# Antibody swaps against an AraC-type arabinose-binding domain

The target is an AraC-type arabinose-binding/dimerisation domain-containing protein from the Terrabacteria group.

Target sequence: MKLVRQDLAAAVADQGPIFVGDVLRQNLVAEGDADSLRVTAVTFQDGARNRWHHHSTEQVLVVTAGRGIVATDEEELRVSPGDVVLVRPGERHWHGAEPGEDFTHLSILLPGELTIED

Starting antibody Fv, with heavy (HC) and light (LC) chains each numbered sequentially: VH: EVQLVESGGGLVQPGGSLRLSCAASGFTISNSAMNWVRQAPGKGLEWVGEIFYTDGSVTTHYAESVKGRFTISRDDSKNSLYLQMNSLKTEDTAVYYCARGNPGGNPDYEYDPDNDPWGQGTTVTVSS VL: DIVMTQTPLSLSVTPGQPASISCKSSQSLPGKNAIGRFNWVLQKPGQSPQRLIYEASKRDSGVPDRFSGSGSGTDFTLKISRVEAEDVGVYYCMQRDLYYTFGQGTKLEIK

Predicted complex (target, then binder):
Amino acid sequence: MKLVRQDLAAAVADQGPIFVGDVLRQNLVAEGDADSLRVTAVTFQDGARNRWHHHSTEQVLVVTAGRGIVATDEEELRVSPGDVVLVRPGERHWHGAEPGEDFTHLSILLPGELTIED
Amino acid sequence: EVQLVESGGGLVQPGGSLRLSCAASGFTISNSAMNWVRQAPGKGLEWVGEIFYTDGSVTTHYAESVKGRFTISRDDSKNSLYLQMNSLKTEDTAVYYCARGNPGGNPDYEYDPDNDPWGQGTTVTVSS
Amino acid sequence: DIVMTQTPLSLSVTPGQPASISCKSSQSLPGKNAIGRFNWVLQKPGQSPQRLIYEASKRDSGVPDRFSGSGSGTDFTLKISRVEAEDVGVYYCMQRDLYYTFGQGTKLEIK
């Protein structure tokens, strides 16, 4: 059994190409902790977001703080703490903070591929 | 000592295929973002593609000039990076380098900002 | 797409004199950490490229202190306070965002 506390002081800046603006990440369930599950806390600062992308596996977003947007080609949803969003394999989407806001969600994933679509 | 050594270059005809290898030592390749960069004779540097983790997923991304023709992979048991080149064109003639990159903040990566090595290069010549 | 433009493209310097190379990106990278995505790379004659400066201003291990980098936003500068014969080669700026983008290169020669 492993306990990891969410802690913004333990989060690090993520400069990865998927992100636009300032994003902090903290691994909660990392590679080597579980056979398949990966859980990451992702904090989008001041309207930051990721680029359009899709995954080869399901992704679950659990909103824990702030106000955010999750968008597909079909719809743009505003989300708040307690909301849970399922993104299907191959579903083109982006998510991030509302303009001028901070936004934190858990990202729950299985090992797979991520394709950045521009 | 951190080191990258490319191999597998050679002469190939247009439309042919070639597989380049990059053996890494002194660090664990699966913990790094890895890149291929090429340099045509007498020209500047051109990025070819990258393999890295993002959000717990393996990601590959390619320059438009090679997308659909080139595939990057790695073999963690051999600590090696590969570039599979298909449908080769004369403009693919270059020295090919592998290089360790900075993926920007994956907390599980052992990134060393003081040492981002480049290999010595391997030459690919595409001509009839 | 981001374009990195270097000036000058060629530089001939008397030994012991300073040199300065400018690099402009076509747009500022978003976020407060844009400087962390900017590097300088040197390719000496007959050699593979090697990183010289990372995070816009930090020298790699073994790089002499006569090299300094500065800049932010879209404007970055590499300075050599006193050029030596071993400094000849082609200097590239580069930034990493969705992909790595290199400037055209600046060839430094001794006059």

Every structure and outcome here is computed rather than measured.

## Step 1: HC N31K / LC N33S

Together, HC N31K / LC N33S give a large predicted gain, and this design becomes the parent for the next swap. HC position 31, in CDR-H1, makes no lasting contact as either residue. In CDR-L1, LC Asn33 grazes target Ala13, Gln15 and Asp22, while the smaller serine grazes Gly21 and Asp22. Such faint contacts don't explain the gain, and neither swap can take sole credit.

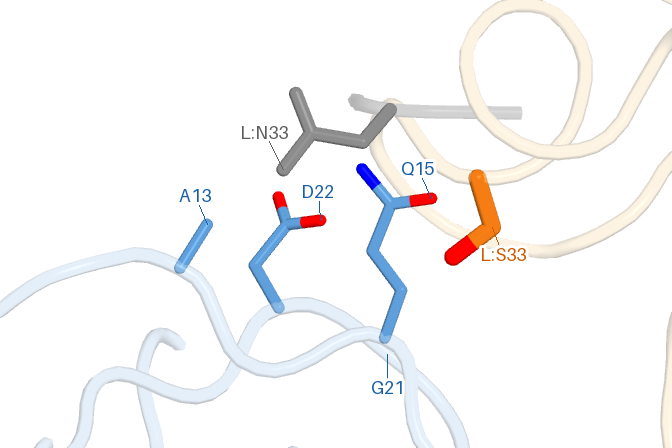
LC N33S, with the old side chain gray, the new one orange, and target Ala13, Gln15, Gly21 and Asp22 blue. Dashes in these pictures mark polar contacts in a single prediction; the text counts only contacts that most of the models share.

## Step 2: HC V58I/D108G

HC V58I/D108G underperforms the parent in silico and is dropped. In CDR-H2, isoleucine keeps valine's backbone hydrogen bonds to target Gly112 and Leu114. In CDR-H3, glycine gives up aspartate's hydrogen bond to target Asn27, though LC Arg37 gains one to target Phe19's backbone. A floppier loop or isoleucine's extra bulk could be responsible.

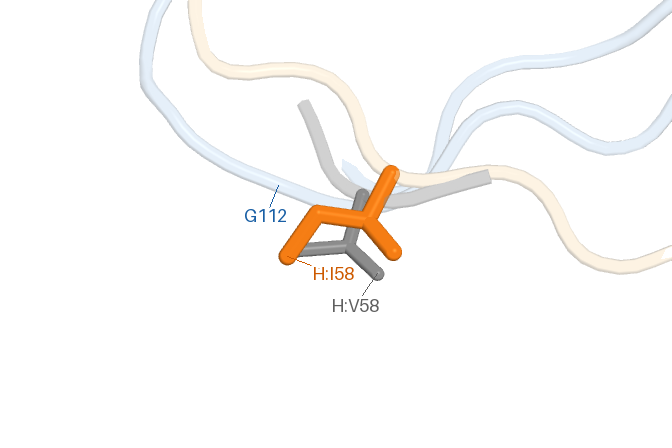
HC V58I beside target Gly112.

## Step 3: HC F52M / LC D97Y

With HC F52M / LC D97Y, the modelled interaction gets much weaker, so the parent stays. Methionine still rests against target Pro17, as phenylalanine does. In CDR-L3, tyrosine trades aspartate's salt bridge with target Arg51 for a hydrogen bond to Gly21's backbone, and neighboring LC Leu98 loses touch with target Ile116. The missing charge pair is a plausible cause, though losing the phenylalanine ring may contribute.

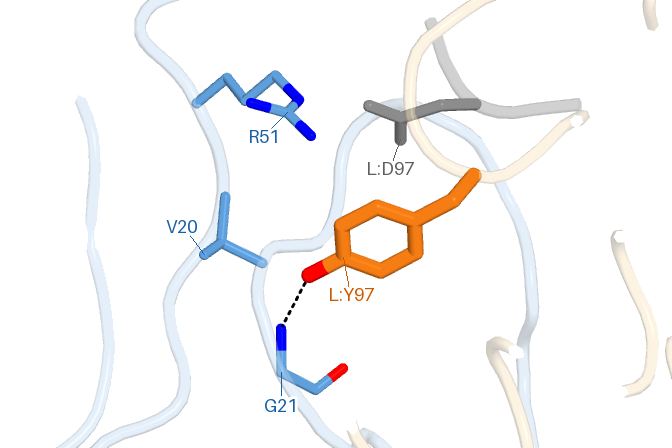
LC D97Y with target Val20, Gly21 and Arg51.

## Step 4: HC D55K/P103T

HC D55K/P103T brings a large predicted loss and is discarded. In the parent's CDR-H2, HC Asp55 forms a salt bridge with target Arg25 and a hydrogen bond to Thr40. HC Pro103, in CDR-H3, only brushes target Gln15 and Gly16. The variant cannot be placed reliably, so its contacts are unknown. Lysine may repel target Arg25, and removing proline may loosen the loop.

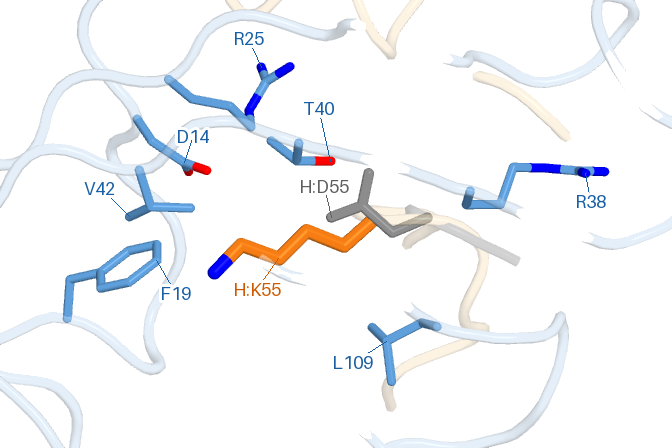
HC D55K among target residues including Arg25, Arg38 and Thr40.

## Step 5: HC D55V / LC P30N

HC D55V / LC P30N is far less likely to bind, by the model, and is also dropped. Again, no trustworthy bound arrangement emerges. Valine cannot reproduce aspartate's polar bonds to target Arg25 and Thr40, while asparagine replaces a rigid CDR-L1 proline lying against target Gly21. Either change could account for the loss.

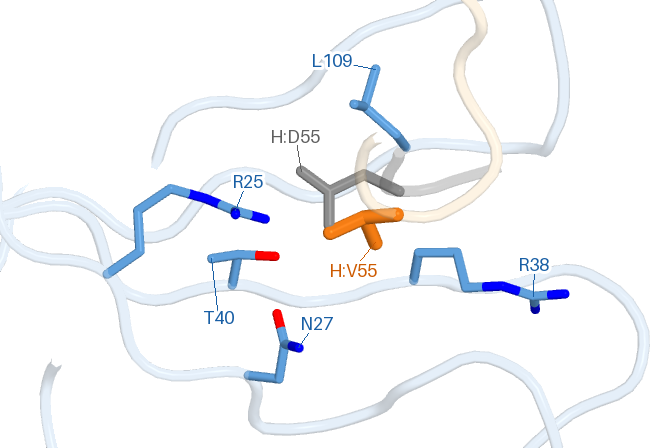
HC D55V with target Arg25, Asn27, Arg38, Thr40 and Leu109.

## Step 6: HC F52Y / LC G31L

The pair HC F52Y / LC G31L is predicted to be deleterious and is set aside. Tyrosine preserves the contact with target Pro17. Leucine loses glycine's glancing contact with target Asp22, and the adjacent LC Lys32 backbone no longer hydrogen-bonds to that residue. CDR-L1 may need glycine's flexibility to position this bond. New CDR-H3 contacts with target Gln15, Arg25 and Asn27 apparently don't compensate.

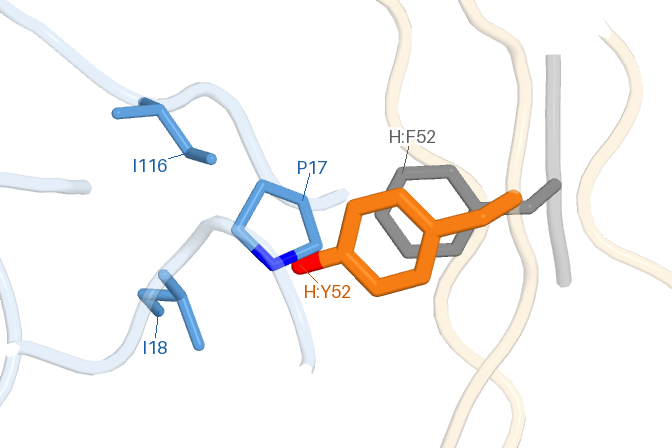
HC F52Y near target Pro17, Ile18 and Ile116.

## Step 7: HC T54M

HC T54M is predicted to be neutral, leaving the parent unchanged. This CDR-H2 threonine only skims target Arg25, whereas the longer, hydrophobic methionine settles against target Ile18 and Phe19. HC Asp55 and Pro107 also gain contacts, with target Leu109 and Asn27 respectively. Extra packing need not improve a prediction.

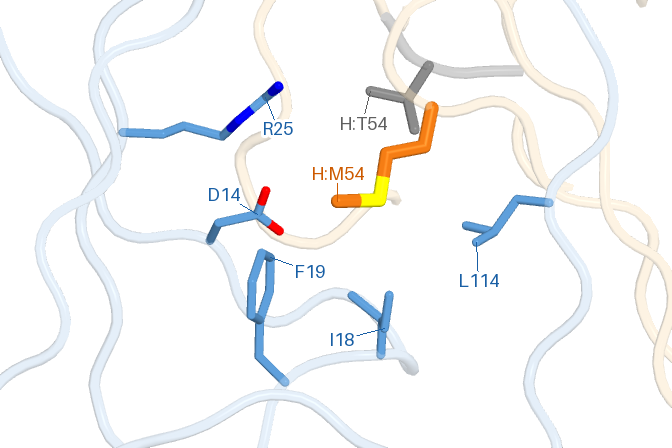
HC T54M among target residues including Ile18, Phe19 and Arg25.

## Step 8: HC Y53T

HC Y53T outperforms the parent in silico and is carried forward. The CDR-H2 tyrosine leans on target Glu31 and hydrogen-bonds to it, while threonine makes no persistent contact. Elsewhere, HC Asp55 now meets target Arg38, LC Arg96 meets target Pro17, and LC Arg37 bonds to target Phe19's backbone. Removing a bulky ring may let the wider interface seat better.

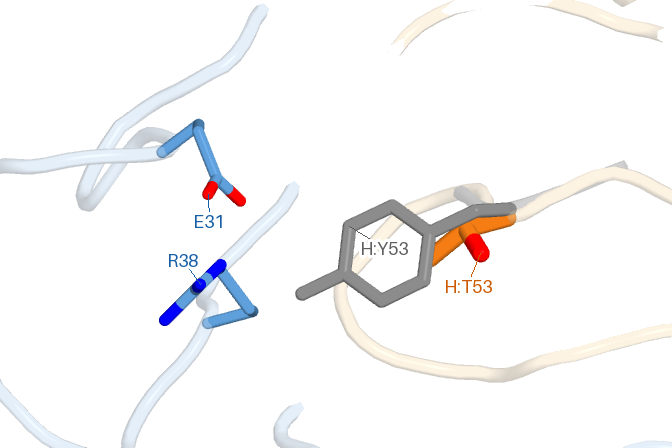
HC Y53T with target Glu31 and Arg38.

## Step 9: HC V58K

HC V58K gives a predicted loss against the new parent, so valine stays. The backbone bonds to target Gly112 and Leu114 survive. HC Thr59 and Pro103 gain contacts, but HC Gly104 loses its backbone bond to target Gln15. Valine's preference for an extended backbone may suit this pairing with a target strand better than flexible lysine does.

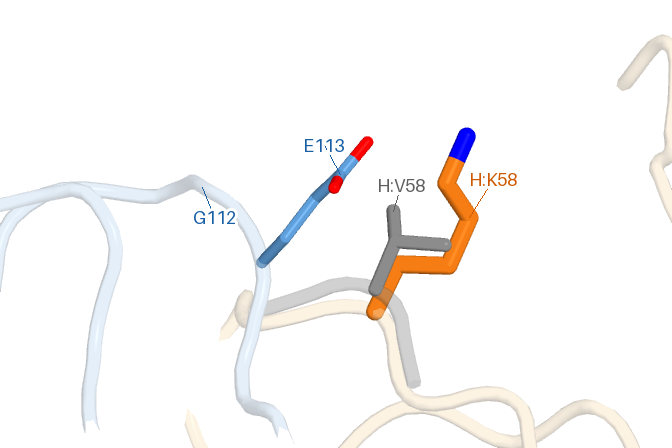
HC V58K beside target Gly112 and Glu113.

## Step 10: HC E50R

The modelled interaction weakens with HC E50R, which is not kept. Both residues make only marginal contact with target Pro17, so this CDR-H2 charge reversal probably acts indirectly. Despite some new contacts elsewhere, HC His61 and LC Arg96 both come off target Pro17, and HC Asp108 ends up near the similarly charged target Glu31.

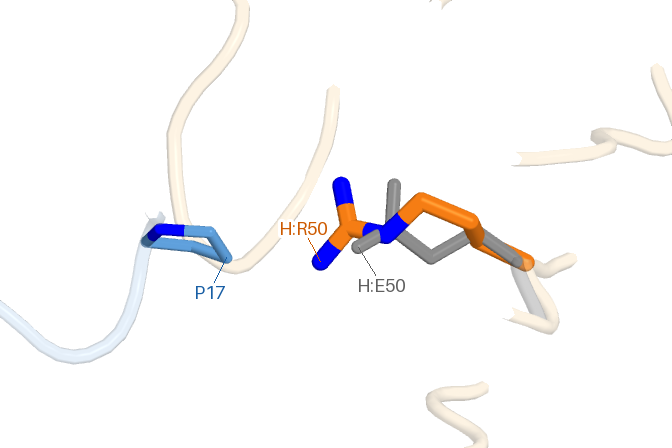
HC E50R near target Pro17.

## Step 11: LC R96D/L98M

By the model, LC R96D/L98M is less likely to bind, and the parent stands. In CDR-L3, the short aspartate loses arginine's packing against target Pro17. Methionine retains leucine's contact with target Arg51 but not Ile116. CDR-L1 also sheds contacts with target Gln15, Val20 and Gly21, suggesting a disturbance across both loops.

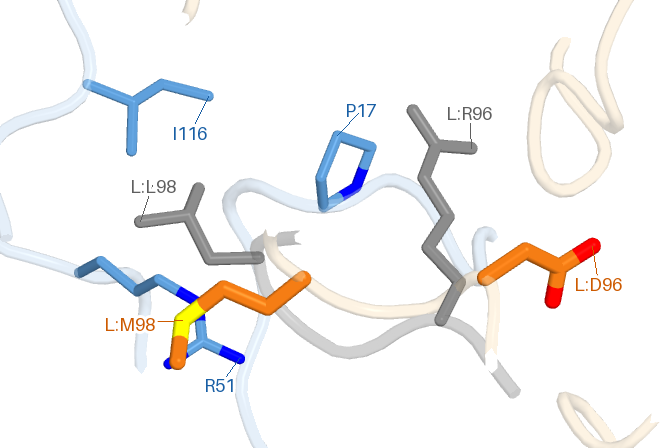
LC R96D/L98M with target Pro17, Arg51 and Ile116.

## Step 12: HC D108K

HC D108K performs about like the parent in silico and is not adopted. Aspartate hydrogen-bonds to target Asn27 and the Glu31 backbone, while lysine holds no stable contact, and other contacts slip too. Those bonds therefore look dispensable in this parent, which cautions against blaming step 2 on the lost bond alone.

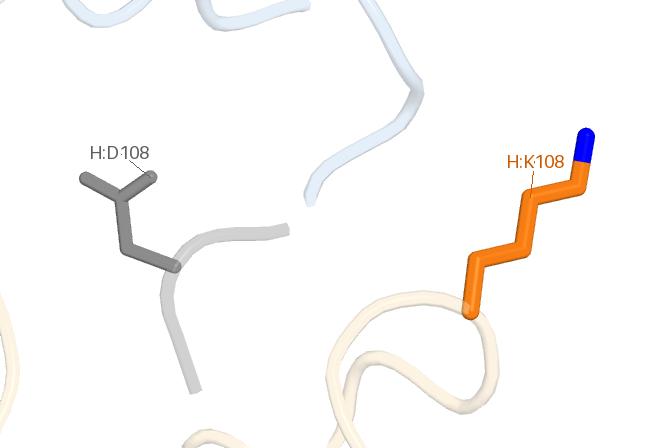
HC D108K, with the old binder laid onto the new pose and no target residue close enough to draw.

## Step 13: LC R37T

LC R37T is predicted to be strongly deleterious, so arginine remains. From CDR-L1, it hydrogen-bonds to the backbones of target Gln15, Gly16 and Phe19 and also engages the Gln15 side chain. Threonine does none of this, and the loop's contacts with target Gly21 and Asp22 suffer too. Arginine's reach and multiple hydrogen-bond donors appear to provide an anchor that gains elsewhere cannot replace.

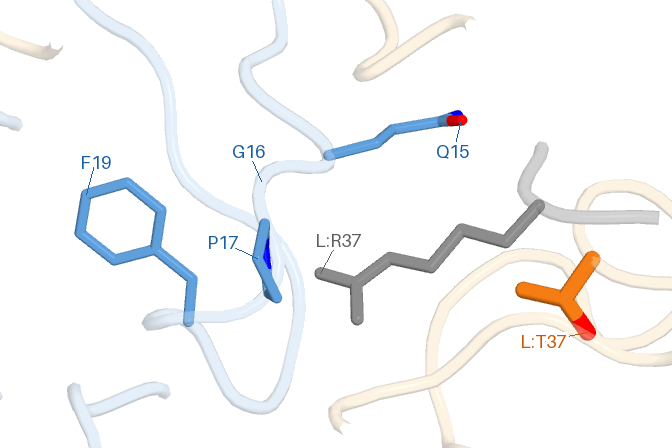
LC R37T with target Gln15, Gly16, Pro17 and Phe19.

## Step 14: LC K32R

LC K32R leaves the modelled interaction essentially unchanged, and lysine is retained. Both residues lie against target Asp22 and bond to it through their backbone, an interaction that needs no particular side chain. Arginine adds a hydrogen bond to target Gln45 without evident benefit.

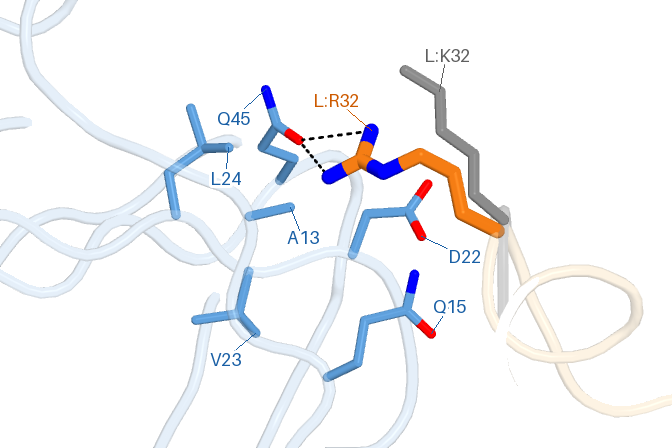
LC K32R among target residues including Asp22 and Gln45.

## Step 15: HC D55N/S57M

HC D55N/S57M produces a predicted gain and is kept. Asparagine gives up the salt bridge to target Arg25, retains Thr40 and Arg38, and adds hydrogen bonds to Asn27 and the Val29 backbone. HC Asp108 takes over the salt bridge. Also in CDR-H2, methionine turns serine's light touches into packing against target His55, Leu109, Gly112, Glu113 and Leu114. The rearranged polar network and the better-filled surface may both help, but neither swap is tested alone.

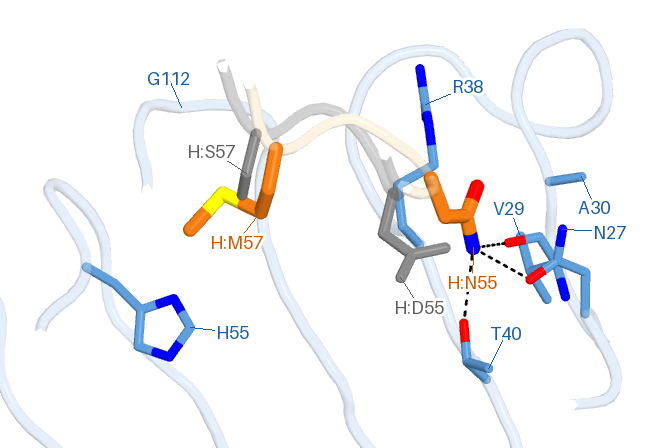
HC D55N/S57M among target residues including Asn27, Val29, Thr40, His55 and Gly112.

## The resulting design

The best design carries HC N31K/Y53T/D55N/S57M and LC N33S. It shows a large predicted gain over the start, and its interface is modelled with confidence.

Final sequence: VH: EVQLVESGGGLVQPGGSLRLSCAASGFTISKSAMNWVRQAPGKGLEWVGEIFTTNGMVTTHYAESVKGRFTISRDDSKNSLYLQMNSLKTEDTAVYYCARGNPGGNPDYEYDPDNDPWGQGTTVTVSS VL: DIVMTQTPLSLSVTPGQPASISCKSSQSLPGKSAIGRFNWVLQKPGQSPQRLIYEASKRDSGVPDRFSGSGSGTDFTLKISRVEAEDVGVYYCMQRDLYYTFGQGTKLEIK

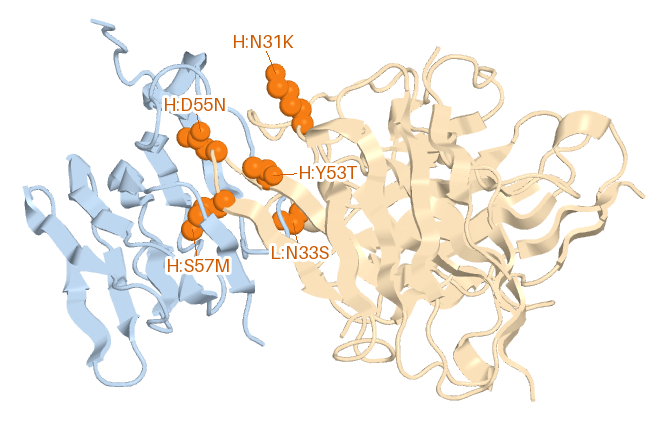
The whole complex, with the target pale blue, the binder pale orange and side chains that differ from the start as orange spheres.

## What this target wants from a binder

On the light chain, the predictions most clearly favor LC Arg37, a long hydrogen-bond donor for the target loop from Gln15 to Phe19. Paired swaps suggest keeping acidic LC Asp97 opposite target Arg51, LC Arg96 and Leu98 for packing, and LC Pro30 and Gly31 for loop shape.

On the heavy chain, they favor a CDR-H2 with compact HC Thr53, polar Asn55, long hydrophobic Met57 and strand-friendly Val58, whose backbone pairs with target Gly112 and Leu114. HC Phe52 covers target Pro17, though its importance is never isolated. HC Lys31 and LC Ser33 are favored as a pair, for unclear reasons.

The predictions argue against threonine at LC 37, positive charge at HC 50 or 58 and, less certainly, lysine or valine at HC 55. Added contacts at HC 54 and LC 32 bring no predicted benefit, so judge each swap by how the whole interface responds.